# Fitting a helical minibinder to a Campylobacter cyclophilin domain

The site on this Campylobacter cyclophilin domain protein posed a mixed chemical problem: a binder had to cover aromatic rings and a proline while accommodating the polar and charged groups among them. Substitutions were tested on a 70-residue minibinder, always starting from the best design so far, the current lead. All structures and binding effects came from calculation, not experiment.

Target sequence: MKIVFITQSGKVFATLNDSKISRDFYSLLPLKIELKDYAGAEKYAKLARPLDIRDEPSTDGKKGDISYFAPWGNFVIYYKNQPFYEGIIRLGRFDGDFNAVINSKNVEIKVVK

Starting binder: SRRRRILGQLEFLFESFRDHLRHLQGAVRRARESGSEEDIADAEEASEMFAVFLVFFAKNYDRLRRKLAQ

The two are predicted to dock like this:
Amino acid sequence: MKIVFITQSGKVFATLNDSKISRDFYSLLPLKIELKDYAGAEKYAKLARPLDIRDEPSTDGKKGDISYFAPWGNFVIYYKNQPFYEGIIRLGRFDGDFNAVINSKNVEIKVVK
Amino acid sequence: SRRRRILGQLEFLFESFRDHLRHLQGAVRRARESGSEEDIADAEEASEMFAVFLVFFAKNYDRLRRKLAQ
Repeated sequence: MKIVFITQSGKVFATLNDSKISRDFYSLLPLKIELKDYAGAEKYAKLARPLDIRDEPSTDGKKGDISYFAPWGNFVIYYKNQPFYEGIIRLGRFDGDFNAVINSKNVEIKVVK
Repeated sequence: SRRRRILGQLEFLFESFRDHLRHLQGAVRRARESGSEEDIADAEEASEMFAVFLVFFAKNYDRLRRKLAQ
């Protein structure tokens, strides 16, 4: 499932996994979100509702991952690798360079046909 | 080697701990200095996030500690 981030600096493309949680996230689009920085490693925003995490394996946070942090209900973008992976569920990854997203405070996320 | 990989994973975990702690420390300092409602709310959020992180840190540290002893 392809998605696009609309930023003031341009469009950034990403690909979601074909999983229950990724389809649940996809169903929320379009979204307008304000990204906050955490620990110099990730951008995050709290979702309006929790995602369905049933049968979803946890993973680590790798640079370029688009993830969901279940304990806090956060949408997360990693821009620095993190060893912390319990409760992190990867939704997908950016297709390439994503600096325009991590340098933006506000982004809109849309589906790509 | 296996032991060298585990030690590298421990170093990475410790770097992550430092980053998480520094984030909380910064938020608390700003709230104390400004007294603003926004900064206080940010410090409360950072504190909750750090509490969740501590649970995962402890689990990951204990797992790596055991593997190193093997």

## 1. Asp62Ala

Binder Asp62, on helix 2, had no persistent contact with the target. With alanine there, predicted affinity was essentially unchanged. Alanine found no partner either, and the starting design remained the current lead.

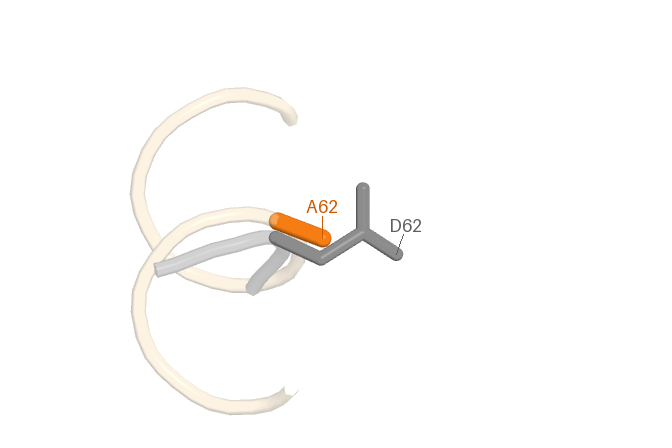
Asp62Ala, with no target residue near enough to draw; close-ups show old side chains in gray, new ones in orange and target residues in blue. In every panel, a dashed line is a polar contact in that particular model; the discussion ignores those that don't recur across predictions.

## 2. Asp19Ser + Glu45Lys

On helix 1, Asp19 formed a salt bridge with target Lys80. On helix 2, Glu45 paired with target Lys36 and hydrogen-bonded to Tyr44. The double mutant was disfavored by the calculation and dropped. It could not be placed reliably, so its contacts were unknown, but removing two acids that faced lysines was a plausible cause.

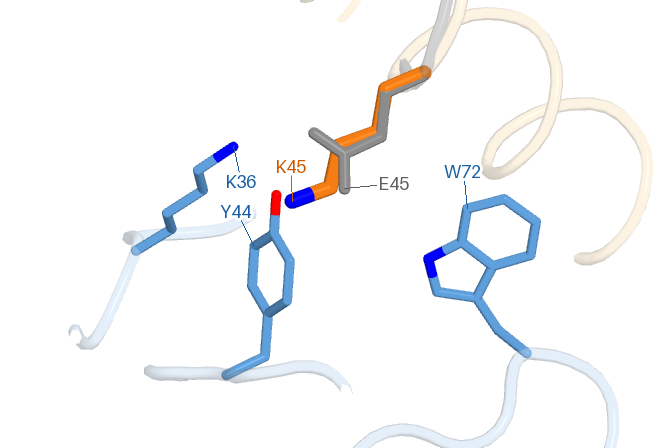
Glu45Lys, overlaid on the earlier design's pose, with target Lys36, Tyr44 and Trp72.

## 3. Val52Thr

Val52, on helix 2, lay against target Phe69. Predicted affinity rose with threonine, and this mutant became the current lead. Thr52 kept that contact and also reached target Trp72, forming a hydrogen bond. It probably helped by supplying a hydroxyl within a valine-like shape.

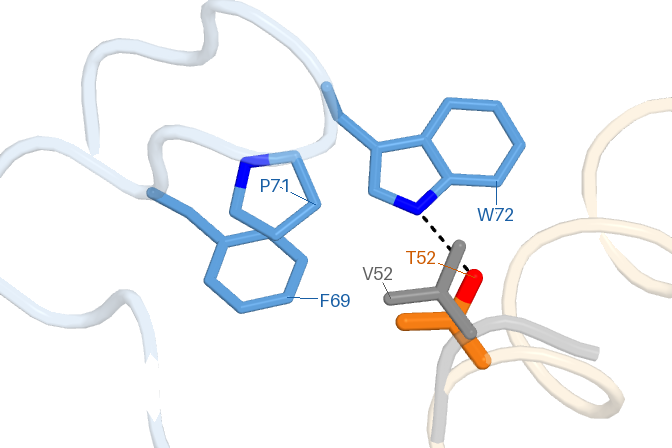
Val52Thr with target Phe69, Pro71 and Trp72.

## 4. Phe12Leu + Asn60Gln

Phe12, on helix 1, covered target Asn81, Gln82 and Pro83, while Asn60, on helix 2, hydrogen-bonded to the backbone of target Phe84. The mutant was predicted to bind far better, and both substitutions were carried forward. Leu12 kept the same partners, Gln60 rested against Phe84, and binder Leu13 gained contact with target Tyr85. The loop may have fitted more snugly, though neither substitution could be credited alone.

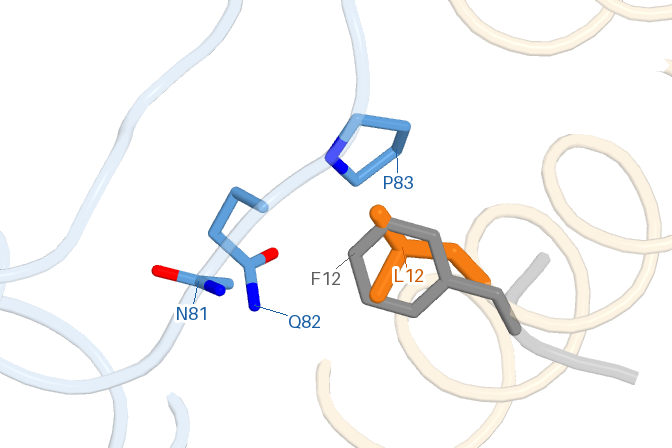
Phe12Leu with target Asn81, Gln82 and Pro83.

## 5. Thr52Phe

In the current lead, Thr52 touched target Trp72. Phenylalanine lowered predicted affinity and was not kept. Its ring reached target Phe69, Pro71 and Trp72, so wider contact was not enough; the position seemed to suit a compact side chain.

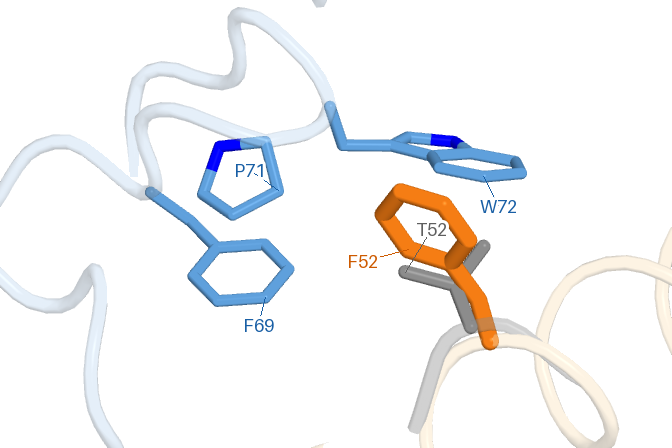
Thr52Phe with target Phe69, Pro71 and Trp72.

## 6. Leu13Asn

Leu13, on helix 1, spanned target Pro83 and Tyr85. The asparagine mutant was predicted to bind worse and was set aside. Asn13 retained only Pro83, although binder Phe57 picked up Tyr85. A short, polar amide was probably a poor cover for the two rings.

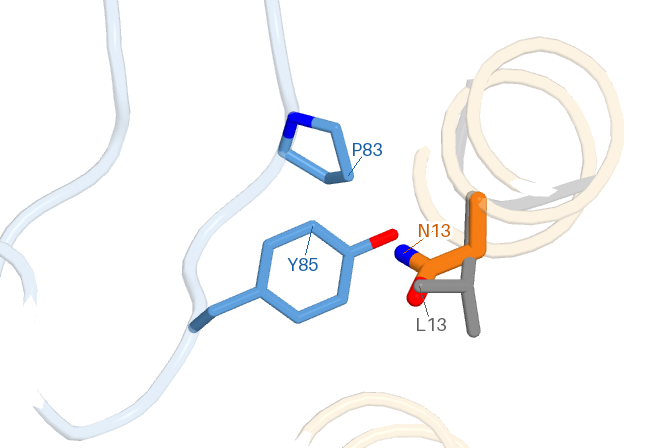
Leu13Asn with target Pro83 and Tyr85.

## 7. Ser16Met + Gln60Lys

Ser16, on helix 1, sat against target Pro83 and hydrogen-bonded to Gln82 and Tyr85; Gln60 touched target Phe84. Predicted affinity fell sharply, and the current lead stood. Met16 kept only Pro83, Lys60 disengaged, and binder Leu12 and Leu13 lost loop contacts. Bulk replacing the serine hydroxyl may have displaced the loop, but Lys60 could have contributed too.

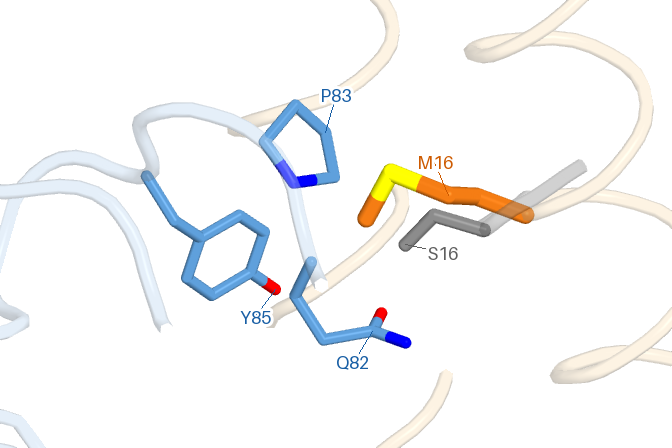
Ser16Met with target Gln82, Pro83 and Tyr85.

## 8. Glu15Asp + Ser16Ile

Glu15, on helix 1, made a salt bridge with target Lys80, next to Ser16 and its hydrogen bonds to target Gln82 and Tyr85. This pair was strongly disfavored by the calculation and discarded. Asp15, perhaps too short, missed Lys80, and Ile16 touched Pro83 without hydrogen bonding. Binder Leu12 and Leu13 lost Pro83 while Phe56 gained it, suggesting a shifted fit.

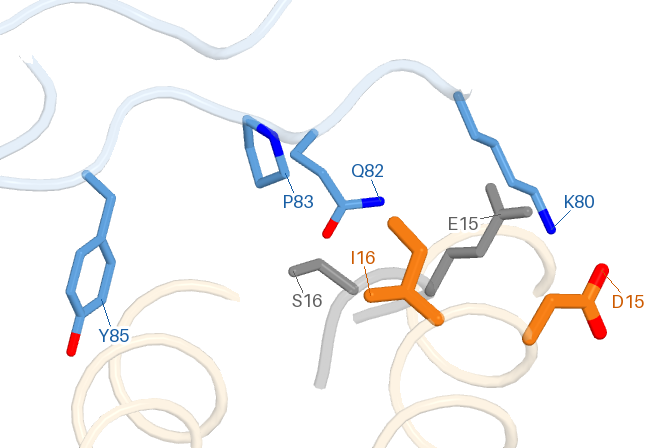
Glu15Asp + Ser16Ile with target Lys80, Gln82, Pro83 and Tyr85.

## 9. Glu15Tyr + Lys59Trp

Glu15 paired with target Lys80, and Lys59, on helix 2, with target Glu86. With aromatics at both positions, predicted affinity was much lower, so neither was retained. Neither ring settled against the target. The two lost salt bridges probably explained the decline, in unknown shares.

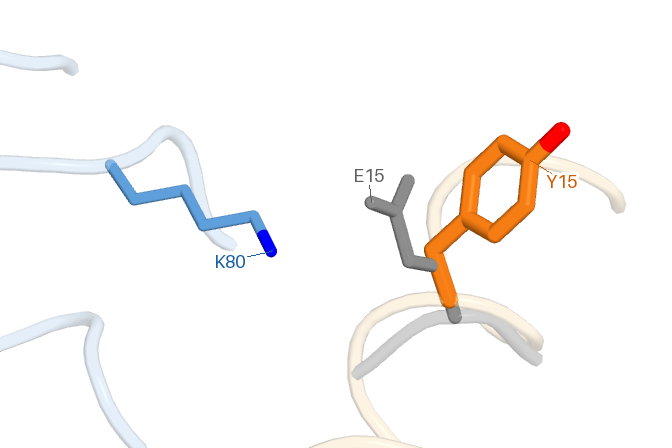
Glu15Tyr with target Lys80.

## 10. Leu12Gln + Asp19Asn

Leu12 lay along target Asn81, Gln82 and Pro83; Asp19 touched target Ala39 and paired with Lys80. The mutant was predicted to bind much worse and was dropped. Gln12 held only Pro83, and Asn19 merely grazed Ala39. Binder Leu13 also lost its contacts and Glu15 its salt bridge, suggesting that removing both a hydrophobe and a charge loosened helix 1.

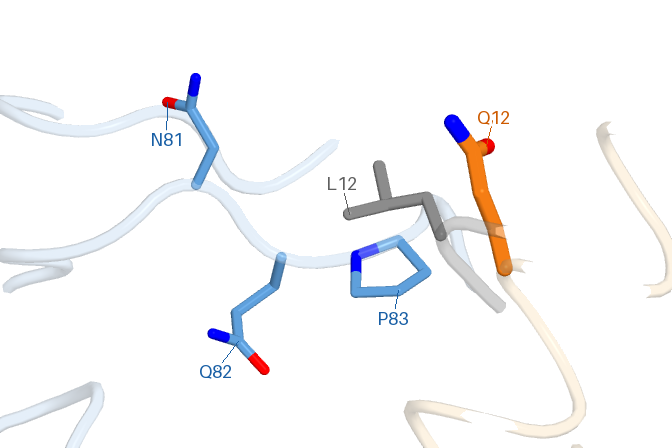
Leu12Gln with target Asn81, Gln82 and Pro83.

## 11. Arg66Glu

Arg66, late in helix 2, had no regular partner on the target. The charge reversal was favored by the calculation and entered the current lead. Glu66 had no partner either, and binder Phe56 lost a contact with target Tyr85, so the contacts did not explain the gain.

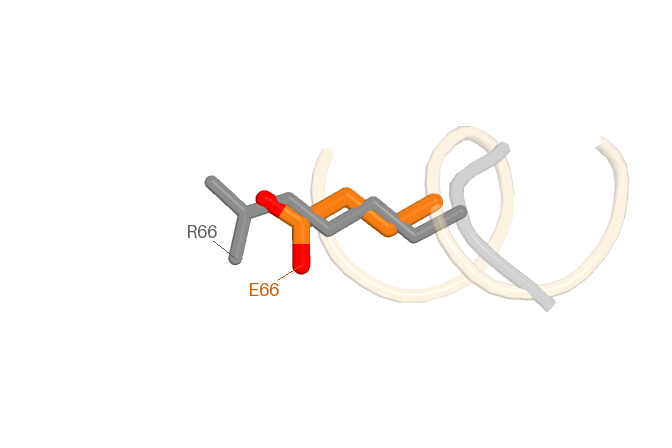
Arg66Glu, with no target residue near enough to draw.

## 12. Leu13Tyr

Leu13 still bridged target Pro83 and Tyr85. Tyrosine left predicted affinity about level, and leucine stayed. Tyr13 kept both partners and added target Phe84, including a backbone hydrogen bond, but binder Leu12 lost Pro83. These changes may have canceled.

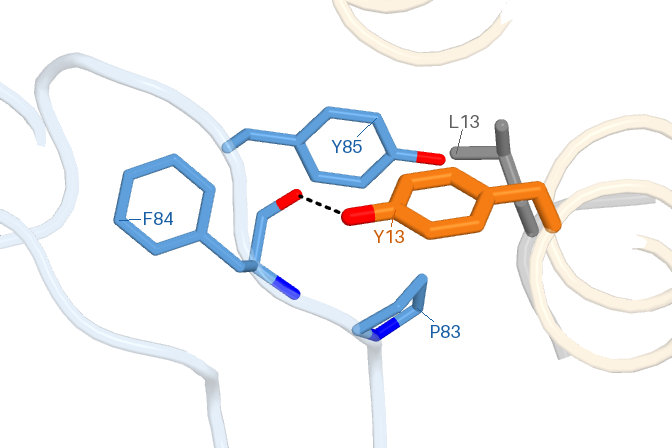
Leu13Tyr with target Pro83, Phe84 and Tyr85.

## 13. Phe56Leu + Phe57Tyr

On helix 2, Phe56 contacted target Pro71 and Glu86, and Phe57 contacted target Tyr85. Predicted affinity was higher for this mutant, which became the current lead. Leu56 settled among Phe69, Tyr85 and Glu86, while Tyr57 stayed on Tyr85. Binder Leu12 reached target Asn81, and binder His20 gained Tyr85 and a hydrogen bond to Gln82. Both helices may have seated better, though the two substitutions were not separated.

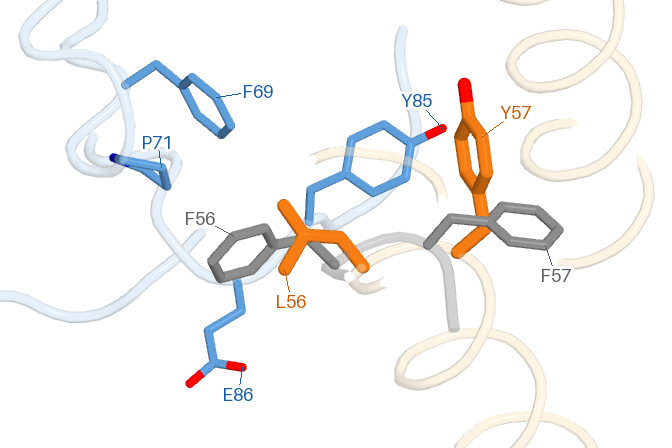
Phe56Leu + Phe57Tyr with target Phe69, Pro71, Tyr85 and Glu86.

## 14. Leu13Met

Leu13 rested on target Pro83 and Tyr85. Predicted affinity fell with methionine, which was not adopted. Met13 missed Tyr85, and binder Leu12, Glu15 and His20 each lost an interaction. Hydrophobicity alone seemed insufficient: leucine and tyrosine, the better residues here, both reached Tyr85.

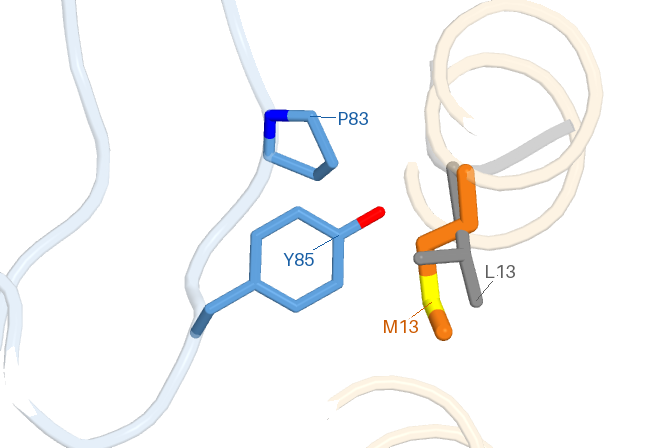
Leu13Met with target Pro83 and Tyr85.

## 15. Asp19Phe + Met49Val

Asp19 paired with target Lys80, while Met49, on helix 2, reached target Tyr38, Tyr44 and Trp72. The calculation strongly disfavored the mutant, leaving the current lead in place. Phe19 traded the salt bridge for target Ala39 and Ala41, and Val49, probably too short, kept only Tyr38. Binder Leu12 lost its loop contacts, and new contacts from Ser16 and His20 evidently did not compensate.

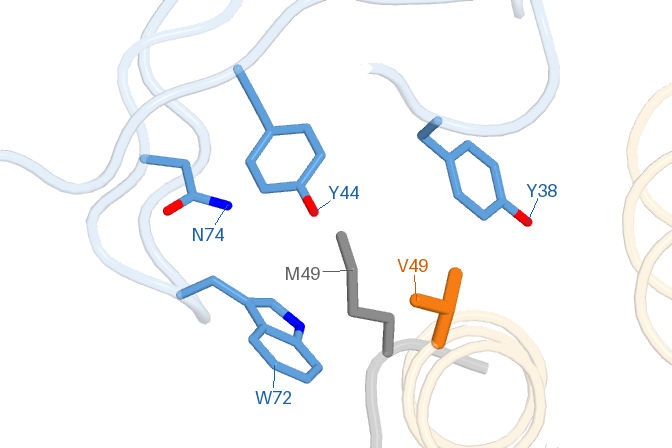
Met49Val with target Tyr38, Tyr44, Trp72 and Asn74.

## 16. Asp19Thr

This substitution changed only Asp19, the salt-bridge partner of target Lys80. The mutant was predicted to bind worse and was set aside. Thr19 just brushed target Ala39. Binder His20 lost Gln82 and Tyr85, and His23 lost its hydrogen bond to the Ala39 backbone, suggesting that the salt bridge also positioned neighboring side chains.

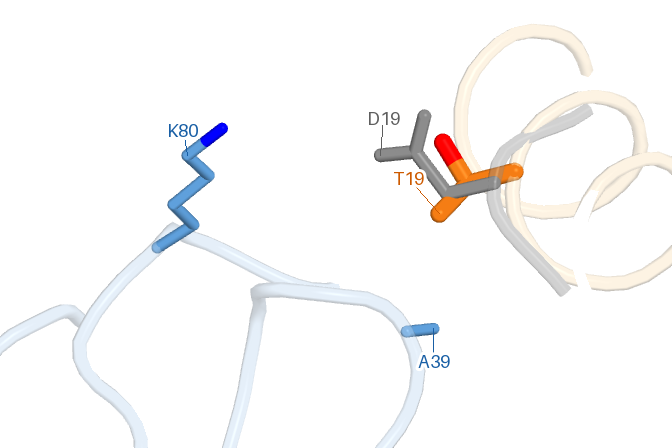
Asp19Thr with target Ala39 and Lys80.

## 17. Leu13Ala + Ser16Asp

Leu13 covered target Pro83 and Tyr85, and Ser16 hydrogen-bonded to target Gln82 and Tyr85. Predicted affinity fell steeply, and neither substitution was kept. Ala13 scarcely reached Pro83. Asp16 touched Pro83 and kept the Tyr85 hydrogen bond, but it and binder His20 both lost Gln82, and His20 also lost Tyr85. Reduced nonpolar cover and a charge against the loop could each have hurt.

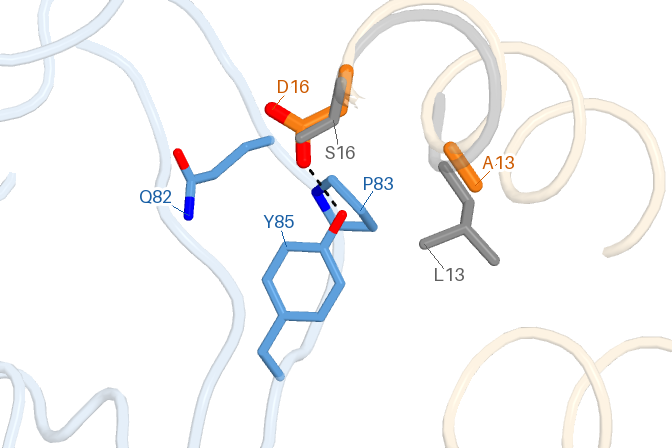
Leu13Ala + Ser16Asp with target Gln82, Pro83 and Tyr85.

## 18. Ser16Thr

Ser16 lay against target Pro83, hydrogen-bonded to Gln82 and Tyr85. Predicted affinity was lower with threonine, so serine stayed. Thr16 touched Pro83 and Tyr85 but made neither hydrogen bond, and binder His20 lost Tyr85. Even one added methyl apparently disturbed the hydroxyl's placement.

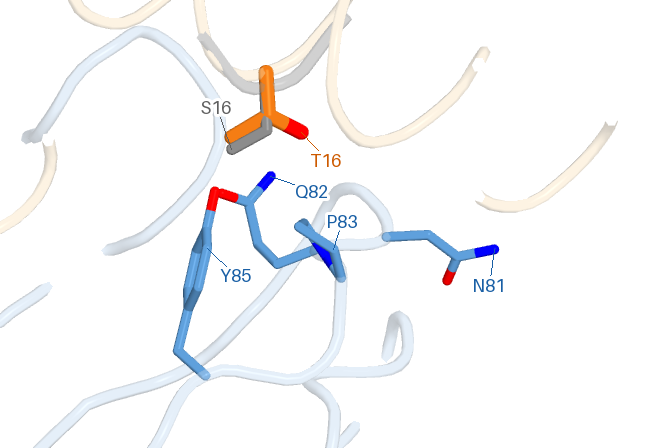
Ser16Thr with target Asn81, Gln82, Pro83 and Tyr85.

## 19. Glu37Asp + Leu56Ala

Binder Glu37, on helix 2, made no lasting target contact, whereas Leu56 met target Phe69, Tyr85 and Glu86. The mutant was disfavored by the calculation and dropped. The new aspartate was also unengaged, Ala56 kept only Tyr85, and binder His20 and Phe53 lost contacts. The shortening at position 56 was the likelier cause, though it was not tested alone.

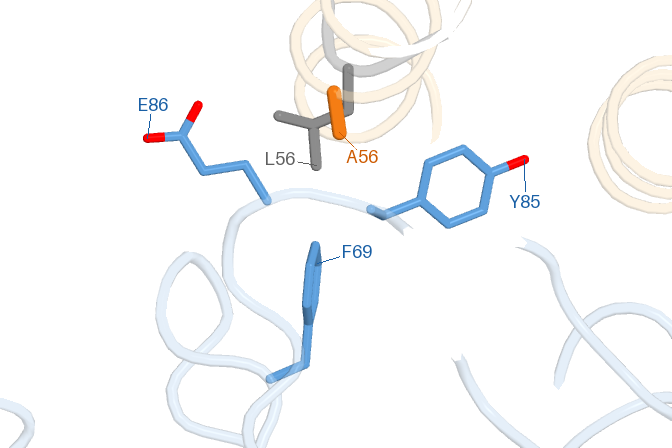
Leu56Ala with target Phe69, Tyr85 and Glu86.

## The resulting design

The best design was mutant 13, carrying Phe12Leu + Val52Thr + Phe56Leu + Phe57Tyr + Asn60Gln + Arg66Glu. It was predicted to bind far better than the start, with a confidently modelled interface.

Final binder: SRRRRILGQLELLFESFRDHLRHLQGAVRRARESGSEEDIADAEEASEMFATFLVLYAKQYDRLREKLAQ

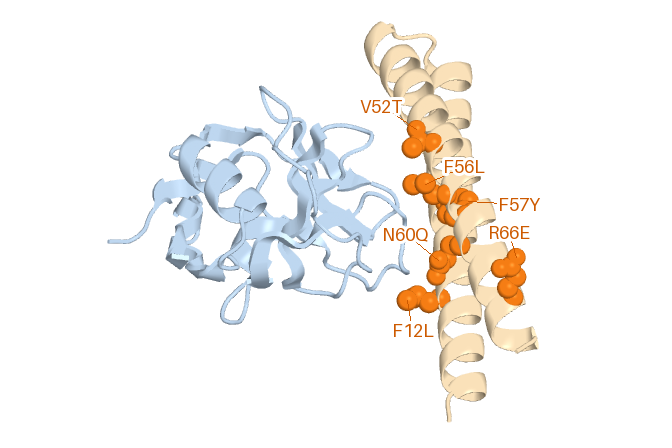
The final complex, with the target in pale blue, the binder in pale orange and side chains that differ from the start as orange spheres.

## What the predictions favored

On helix 1, the predictions favored a close fit to the target loop from Asn81 to Tyr85: leucine at binder position 12, leucine or tyrosine at 13, and serine at 16, small enough to hydrogen-bond to both Gln82 and Tyr85. Binder His20 and His23, never varied, extended the interface to target Tyr38 and Ala39.

On helix 2, the target's aromatics were best matched by a long Met49, a compact, hydroxyl-bearing Thr52 and a medium-sized Leu56, supported by Glu48, Phe53, Tyr57 and Gln60. Complementary charges completed the interface: binder Glu15 and Asp19 for target Lys80, Glu45 for target Lys36, and Lys59 for target Glu86. Much of this evidence came from paired substitutions.

The calculations argued against removing those charges, enlarging Ser16, putting phenylalanine at 52, shortening 49 or 56, or using a residue at 13 that could not reach target Tyr85.